# Designing a nanobody against a (2Fe-2S)-binding protein

The target is a (2Fe-2S)-binding protein from a Bdellovibrionales bacterium.

Target sequence: MSSTVKKPKEKPILFLPQEIEVKADSNSTLLEVALRHRVDLNHSCGGMGSCTTCRVFVLEGIESLGPRSELELERAEERYFADNERLSCQIAALPGLVVRIPSSSTS

Starting nanobody, numbered sequentially rather than by an antibody scheme: DVQLQASGGGSVQAGGSLRLSCVASQNISIFDALGWYRQVPGSQRERVALILRSRTLYAGSVEGRFTISRDNAKNSIYLQMNNLKPEDSAVYYCRAETETGYWGQGTQVTVSS

A model of the two together, with the target as the first chain:
């Protein structure tokens, strides 16, 4: 199935609190897009920082993400995620997302 | 536990203006984002305008016509809507965001041609 896909203007993704806008890329994860654009989450990231780097609060666009996969759901239940708390490595970098990176390492 | 109370909606002819207000129950300086959203029945809410700590964002359809502002002393945010069009008719909601979002109740804006 081949066709020319129209590419309308798409709303950028907004990362808070840094207030960085990036171009959406539905073929990449949100984490990949964040790292590609040097969205710096904090300097204390390590092995557990993967959880901090991956974990975001979705403030806008959660309806577009669909439900958590079984893997993400298992993590969310283990860690008592809020309903808007998603793993950025498990969700697509869809247009119009507004996400807040947890800021516990920055005062 | 944050309460937001939106007001200022009403009916207006196309080309007219309205000013929406939203009063928060606590200090609005604690939020990373303050915004106005709108919803037409059967559609998802869409962002109209958003004040961040360092910048302000507008939907393309309202840019140049709408102005969002804040008054920290009054714990209030405002939406000045100029040159209104029938497609601006919707229920308008204010929102305040930290790690979660708090919604105000809607205020209806109706623009007749």
């Amino acid at each position: 199935m081949s066709s020319t896909v129209k590419k309308p203007k798409e709303k950028p993704i907004l990362f808070l609190p840094q207030e960085i806008e990036v171009k959406a890329d539905s073929n990449s994860t949100l984490l990949e897009v964040a790292l590609r654009h040097r969205v710096d989450l904090n300097h204390s990231c390590g092995g557990m920082g993967s959880c901090t780097t991956c974990r975001v609060f979705v403030l806008e666009g959660i309806e577009s993400l669909g439900p958590r996969s079984e893997l993400e759901l298992e993590r969310a239940e283990e860690r008592y995620f809020a309903d808007n708390e998603r793993l950025s490595c498990q969700i697509a970098a869809l247009p119009g997302l507004v996400v807040r990176i947890p800021s516990s390492s920055t005062s | 536990d944050v309460q937001l109370q939106a007001s200022g909606g009403g009916s207006v002819q196309a080309g007219g203006s309205l000013r929406l207000s939203c009063v928060a129950s606590q200090n609005i300086s604690i939020f990373d984002a303050l915004g106005w959203y709108r919803q037409v029945p059967g559609s998802q809410r869409e962002r109209v305008a958003l004040i961040l700590r360092s910048r302000t964002l507008y939907a393309g359809s309202v840019e140049g016509r709408f102005t969002i502002s804040r008054d920290n002393a009054k714990n209030s945010i405002y939406l000045q809507m100029n040159n209104l069009k029938p497609e601006d008719s919707a229920v308008y909601y204010c929102r305040a965001e930290t790690e979660t979002g708090y919604w105000g109740q809607g205020t209806q804006v109706t623009v007749s041609s």

Every structure and binding effect here, however plausible, is computed rather than measured.

## CDR3 and CDR2

Is there any binding benefit from T98S in the binder's CDR3? None: it is a predicted liability. The threonine only grazes target L59 and R100, yet without its methyl group the binder cannot be placed reliably. Such light contacts do not explain the loss, and the starting design remains the incumbent, the best so far.

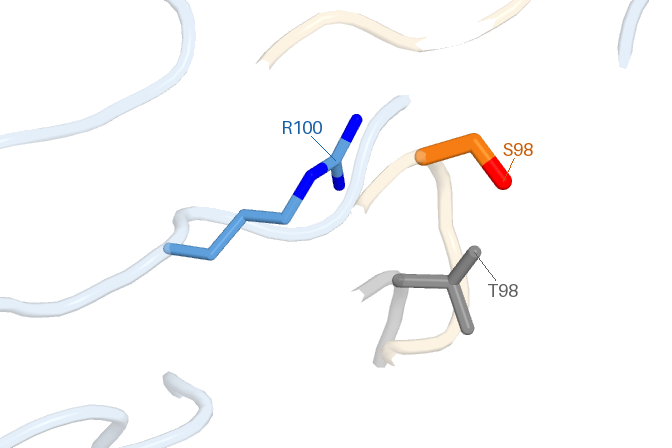
T98S near target R100, with the old side chain in gray, the new one in orange and target residues in blue. Each close-up shows one of several predicted models, with close polar atoms joined by dashes; only those that persist from model to model count as bonds in the text.

Does S54R in CDR2 hurt binding? Yes, it is predicted to hurt. The serine hydrogen-bonds to target E19 through both its backbone and its side chain. Arginine might seem a natural partner for a glutamate, but placed here, between binder R53 and R55, it leaves the binding arrangement uncertain.

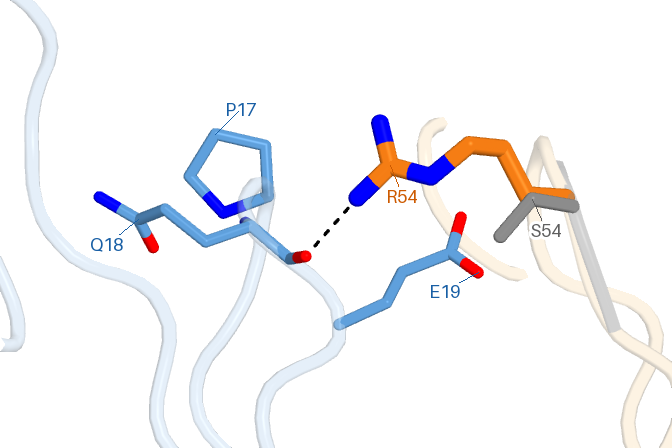
S54R with target P17, Q18 and E19.

Does S54G make the association less stable? Yes, much less stable in the model, with no dependable placement of the binder. Glycine removes the hydroxyl that bonds to target E19 and may also loosen the loop. The incumbent keeps its serine.

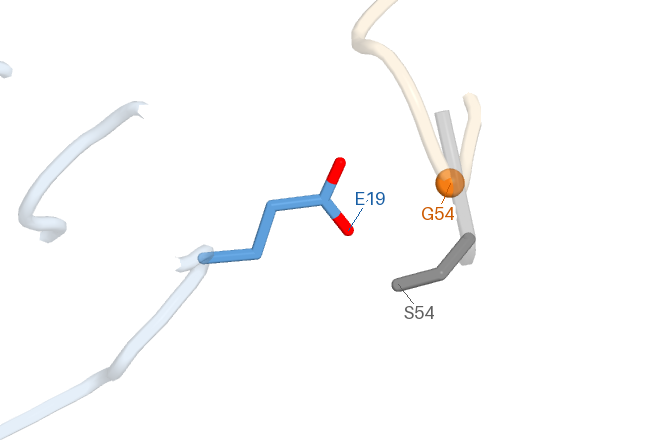
S54G beside target E19.

Do L52G and R55N together bring any benefit in CDR2? No, the pair is a predicted liability. In the incumbent, L52 rests against target L14, L16 and E19, while R55 bonds to the backbone of target E19 and forms a salt bridge with E21. The new design gives up both hydrophobic bulk and a positive charge, and its position on the target is unclear. Neither substitution can be blamed individually.

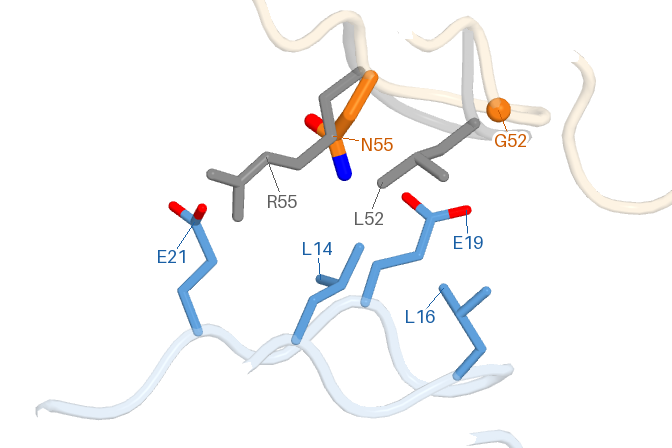
L52G and R55N laid onto the earlier design's pose, with target L14, L16, E19 and E21.

## Around target R100

Does E99Y in CDR3 hurt binding? No, it is predicted to help. The glutamate touches target F57 and makes a backbone hydrogen bond to N84. Tyrosine keeps both contacts, lies against target R100 and P102, and adds hydrogen bonds to R100 and S103, including the latter's backbone. A broad ring with a polar tip seems well suited to this partly nonpolar, partly polar surface. This design becomes the incumbent.

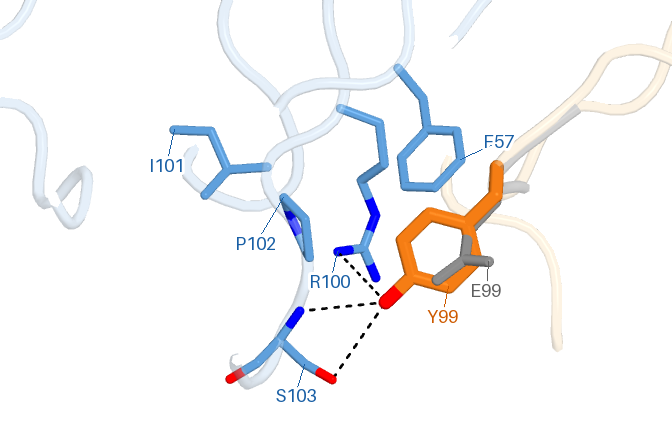
E99Y among target F57, R100, I101, P102 and S103.

Does D32E in CDR1 make the association less stable? Yes, the computed association is far less stable. The aspartate sits against target R100 and forms a salt bridge with it. Glutamate carries the same charge on a longer arm, yet the binder no longer finds a well-defined position. Reach probably matters here as well as charge, and D32 stays.

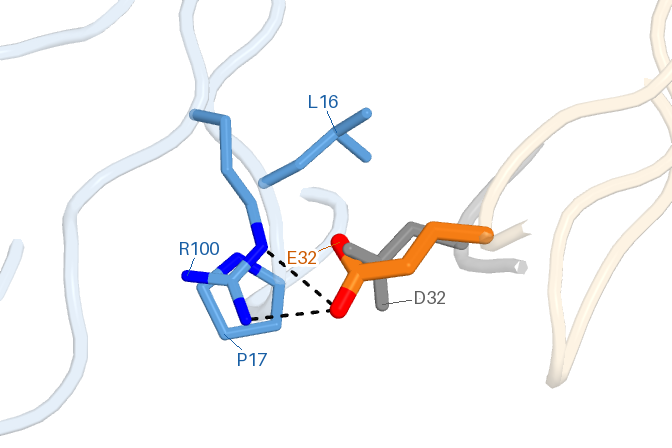
D32E with target L16, P17 and R100.

## CDR2 and the target's L14–E21 stretch

Is there any benefit from combining S54R and R55G? Yes, a predicted benefit, and the pair joins Y99 in the incumbent. R54 gives up the serine's side-chain bond to target E19 but keeps the backbone bond, lies along E19 and adds a hydrogen bond to the backbone of Q18. Position 55 loses its salt bridge with target E21, and the glycine's backbone bonds to E19 instead.

S54R alone fared worse, so context matters. Glycine may give the arginine room or relieve a run of positive charges. However, the earlier design also lacked Y99, so the difference cannot be assigned to G55 with certainty.

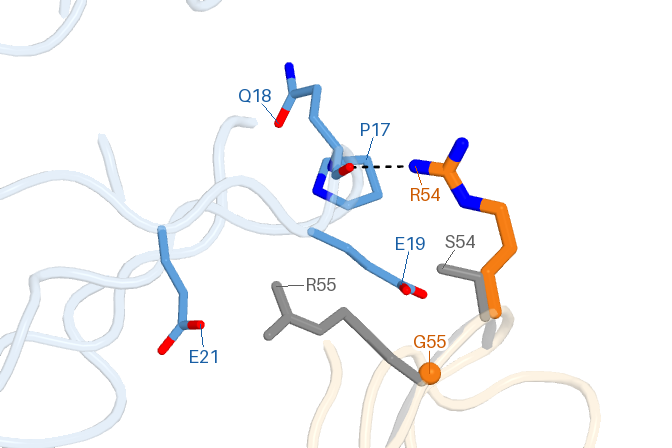
S54R and R55G with target P17, Q18, E19 and E21.

Do L52Y and G55D hurt binding? Yes, severely in the prediction, which offers no trustworthy arrangement of the complex. In the incumbent, L52 touches target E19 and the backbone of G55 bonds to it. Tyrosine may be too bulky, and aspartate brings negative charge toward the acidic target residues E19 and E21. Either or both could be responsible.

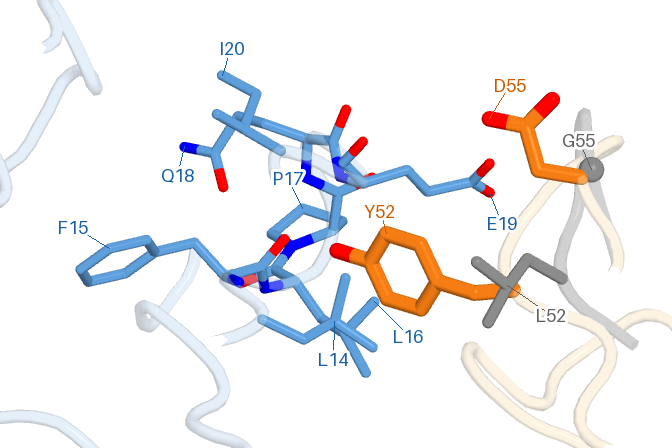
L52Y and G55D laid onto the earlier design's pose, with target L14 through I20.

Does R54Y make the association less stable? Yes, it is expected to be much less stable. Tyrosine still touches target E19 and keeps the backbone bond to it, but the hydrogen bond to the backbone of Q18 disappears. Elsewhere, binder R47 now lies near the like-charged target K11. In this loop, a ring seems a poor replacement for a flexible, positive hydrogen-bond donor, so R54 is retained.

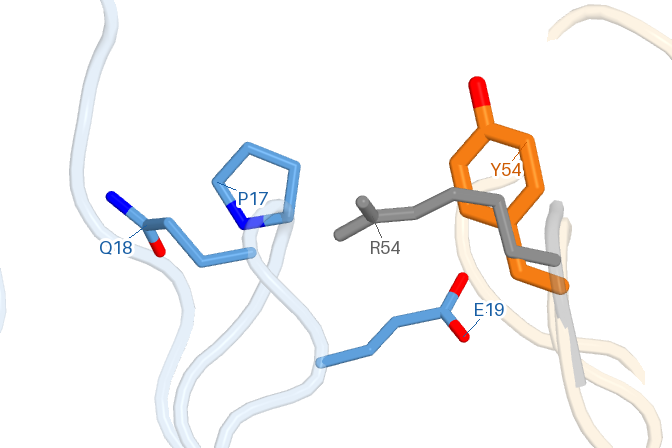
R54Y with target P17, Q18 and E19.

Is there any binding benefit from L50F in CDR2? None: the model makes it a liability. The leucine scarcely reaches target L14, whereas phenylalanine makes full contact with it. That added hydrophobic contact does not account for the poorer result, though the ring might be hard to accommodate. L50 stays.

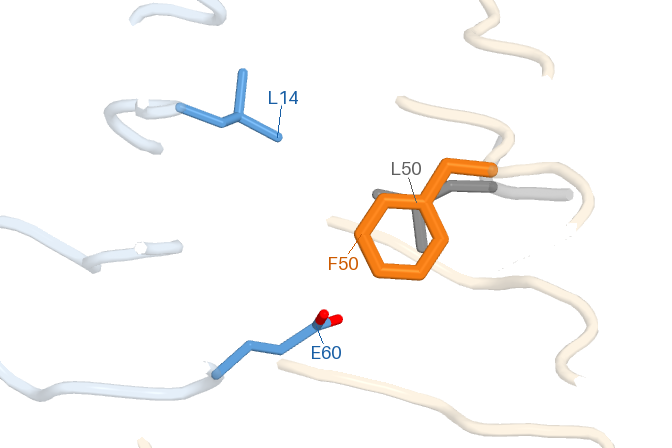
L50F with target L14 and E60.

## CDR3 beside target L59 and E60

Does E97L hurt binding? No, the prediction is that it helps. The glutamate touches target L59 but holds its negative charge close to target E60. Leucine keeps the L59 contact, probably gaining from both the lost repulsion and the better hydrophobic match. Elsewhere, binder D32 comes against target L16, and R54 forms a salt bridge with target E19, while G55 loses its backbone bond to that residue. L97 is carried forward in the new incumbent.

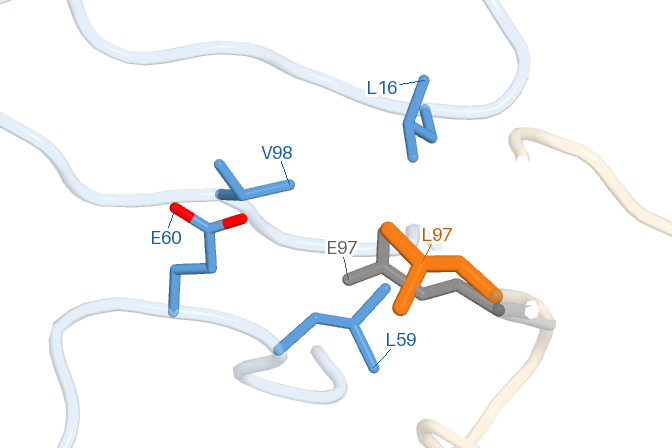
E97L among target L16, L59, E60 and V98.

## Across the three CDRs

Does R53Y in CDR2 make the association less stable? No, predicted stability is about the same. Arginine and tyrosine both bond to target E19 through the binder's backbone, which suggests that the side chain contributes little. The incumbent stands.

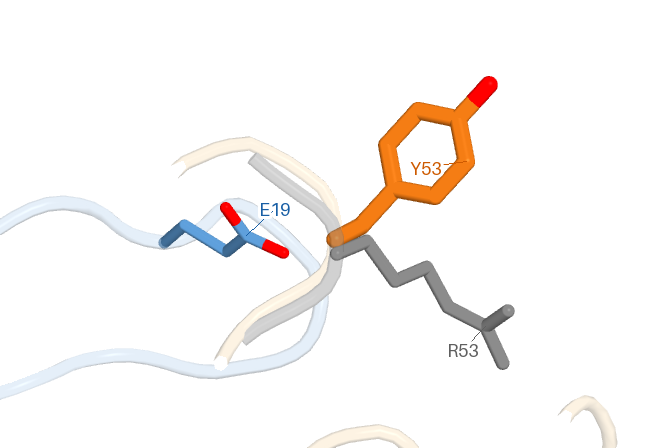
R53Y beside target E19.

Is there any binding benefit from R53K? No benefit and no harm are predicted, so R53 stays. Lysine preserves the charge and the backbone bond to target E19. Neighboring binder R54 loses its salt bridge with E19 at no apparent cost, a hint that this bridge is not essential.

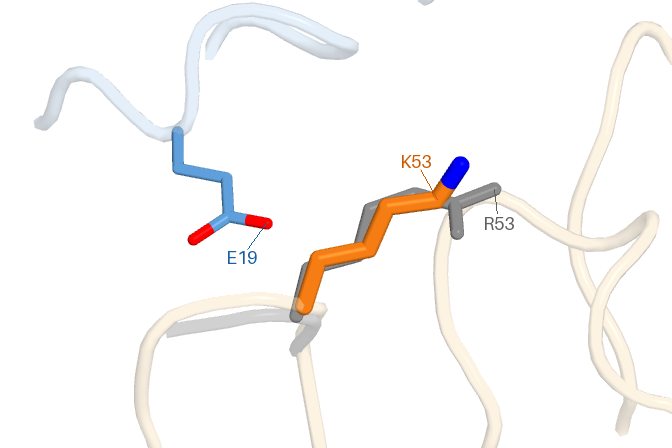
R53K beside target E19.

Does D32Q hurt binding? Yes, it hurts modelled binding badly. Glutamine still touches target L16 and R100 and even reaches P17, but it cannot form the aspartate's salt bridge with R100. The extra contact appears to be no compensation for a side chain that is both neutral and longer.

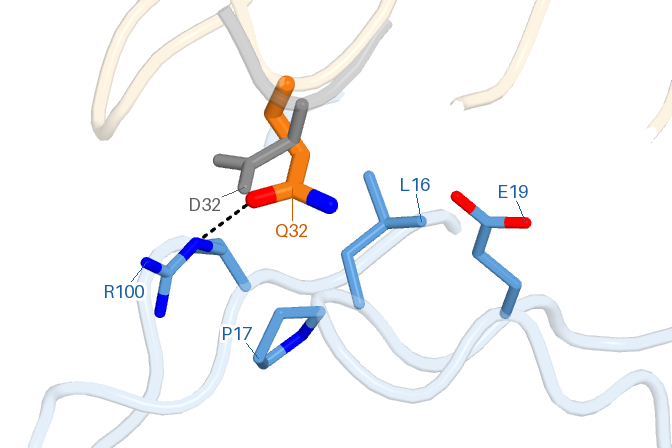
D32Q with target L16, P17, E19 and R100.

Do L57D in CDR2 and Y99V in CDR3 make the association less stable? Yes, the computed stability falls. Binder L57 rests against target E21, and aspartate turns that contact into a meeting of like charges. Valine at 99 keeps the contact with target F57 and the backbone bond to N84, but loses the tyrosine's interactions with R100, P102 and S103. Binder R47 also ends up near target K11. Both substitutions look unfavorable, but their shares cannot be separated, and neither is kept.

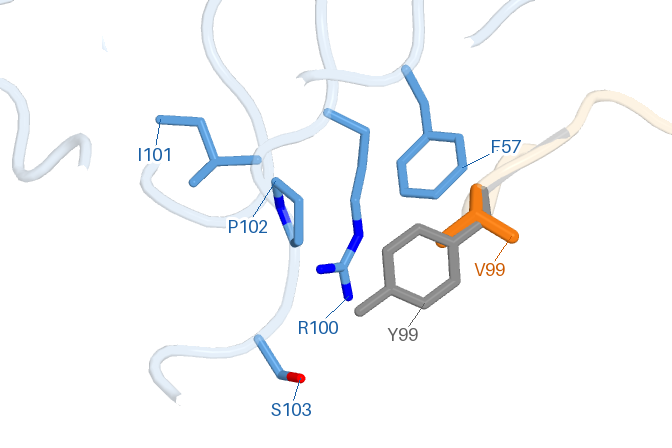
Y99V among target F57, R100, I101, P102 and S103.

Is there any binding benefit from R53N? The model shows neither benefit nor harm, and the incumbent is unchanged. The backbone bond to target E19 survives with a small, neutral side chain, further evidence that position 53 works through its main chain.

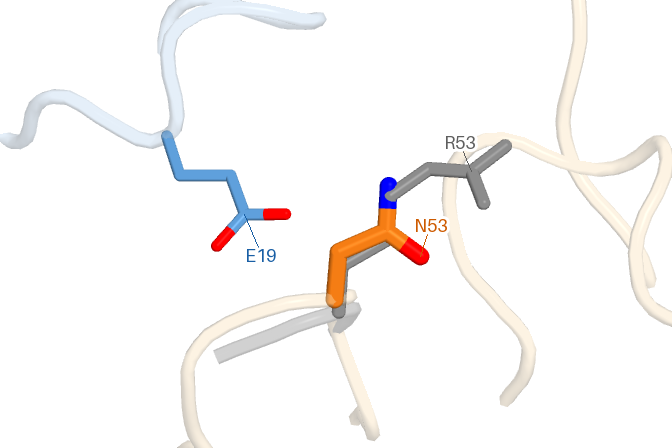
R53N beside target E19.

Does D32N hurt binding? Yes, it is expected to hurt. Asparagine stays against target R100, but a hydrogen bond replaces the salt bridge and the contact with target L16 is lost. The setback is smaller than with glutamine or glutamate, which suggests that keeping aspartate's length helps but does not make up for losing its charge.

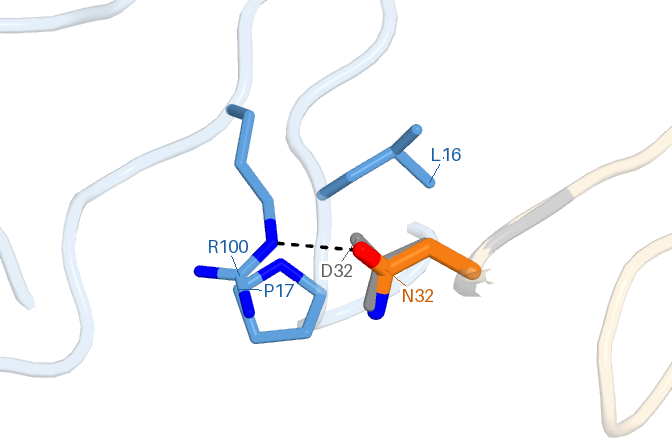
D32N with target L16, P17 and R100.

## The whole interface

The best design overall carries S54R, R55G, E97L and E99Y. Its interface is modelled with confidence, and it is predicted to bind far better than the starting nanobody.

Final sequence: DVQLQASGGGSVQAGGSLRLSCVASQNISIFDALGWYRQVPGSQRERVALILRRGTLYAGSVEGRFTISRDNAKNSIYLQMNNLKPEDSAVYYCRALTYTGYWGQGTQVTVSS

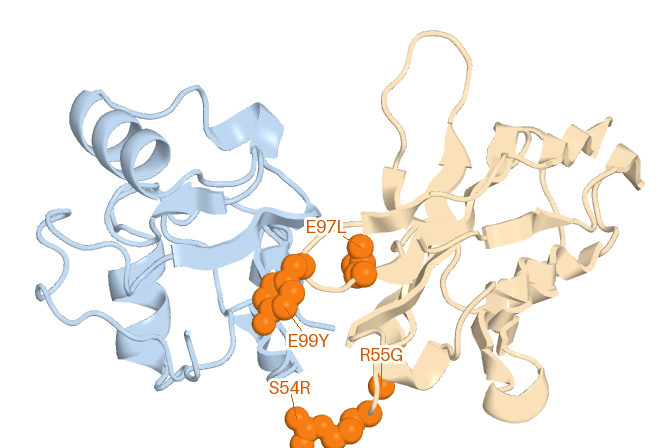
The final complex, with the target in pale blue, the binder in pale orange and the side chains that differ from the start as orange spheres.

Around target R100, the predictions favor a short acid at binder position 32 and a tyrosine at 99, which spans target F57, R100 and P102 and bonds to S103. Beside target L59 and E60, they favor a hydrophobic leucine at 97 over an acid. Binder Y37 and R47 in the framework hold target E60, and R95 bonds to the backbone of L59, although no substitution tests these three.

Along target Q18 to E21, the predictions favor arginine at binder position 54 together with glycine at 55. The leucines at 52 and 57 are best left in place, though each is altered only as part of a pair. Position 53 supplies a backbone bond and tolerates varied side chains.

The predictions argue against lengthening or neutralizing binder D32, putting glycine or tyrosine at 54, enlarging L50 to phenylalanine and trimming T98 to serine. They also suggest keeping acidic side chains away from target E19, E21 and E60.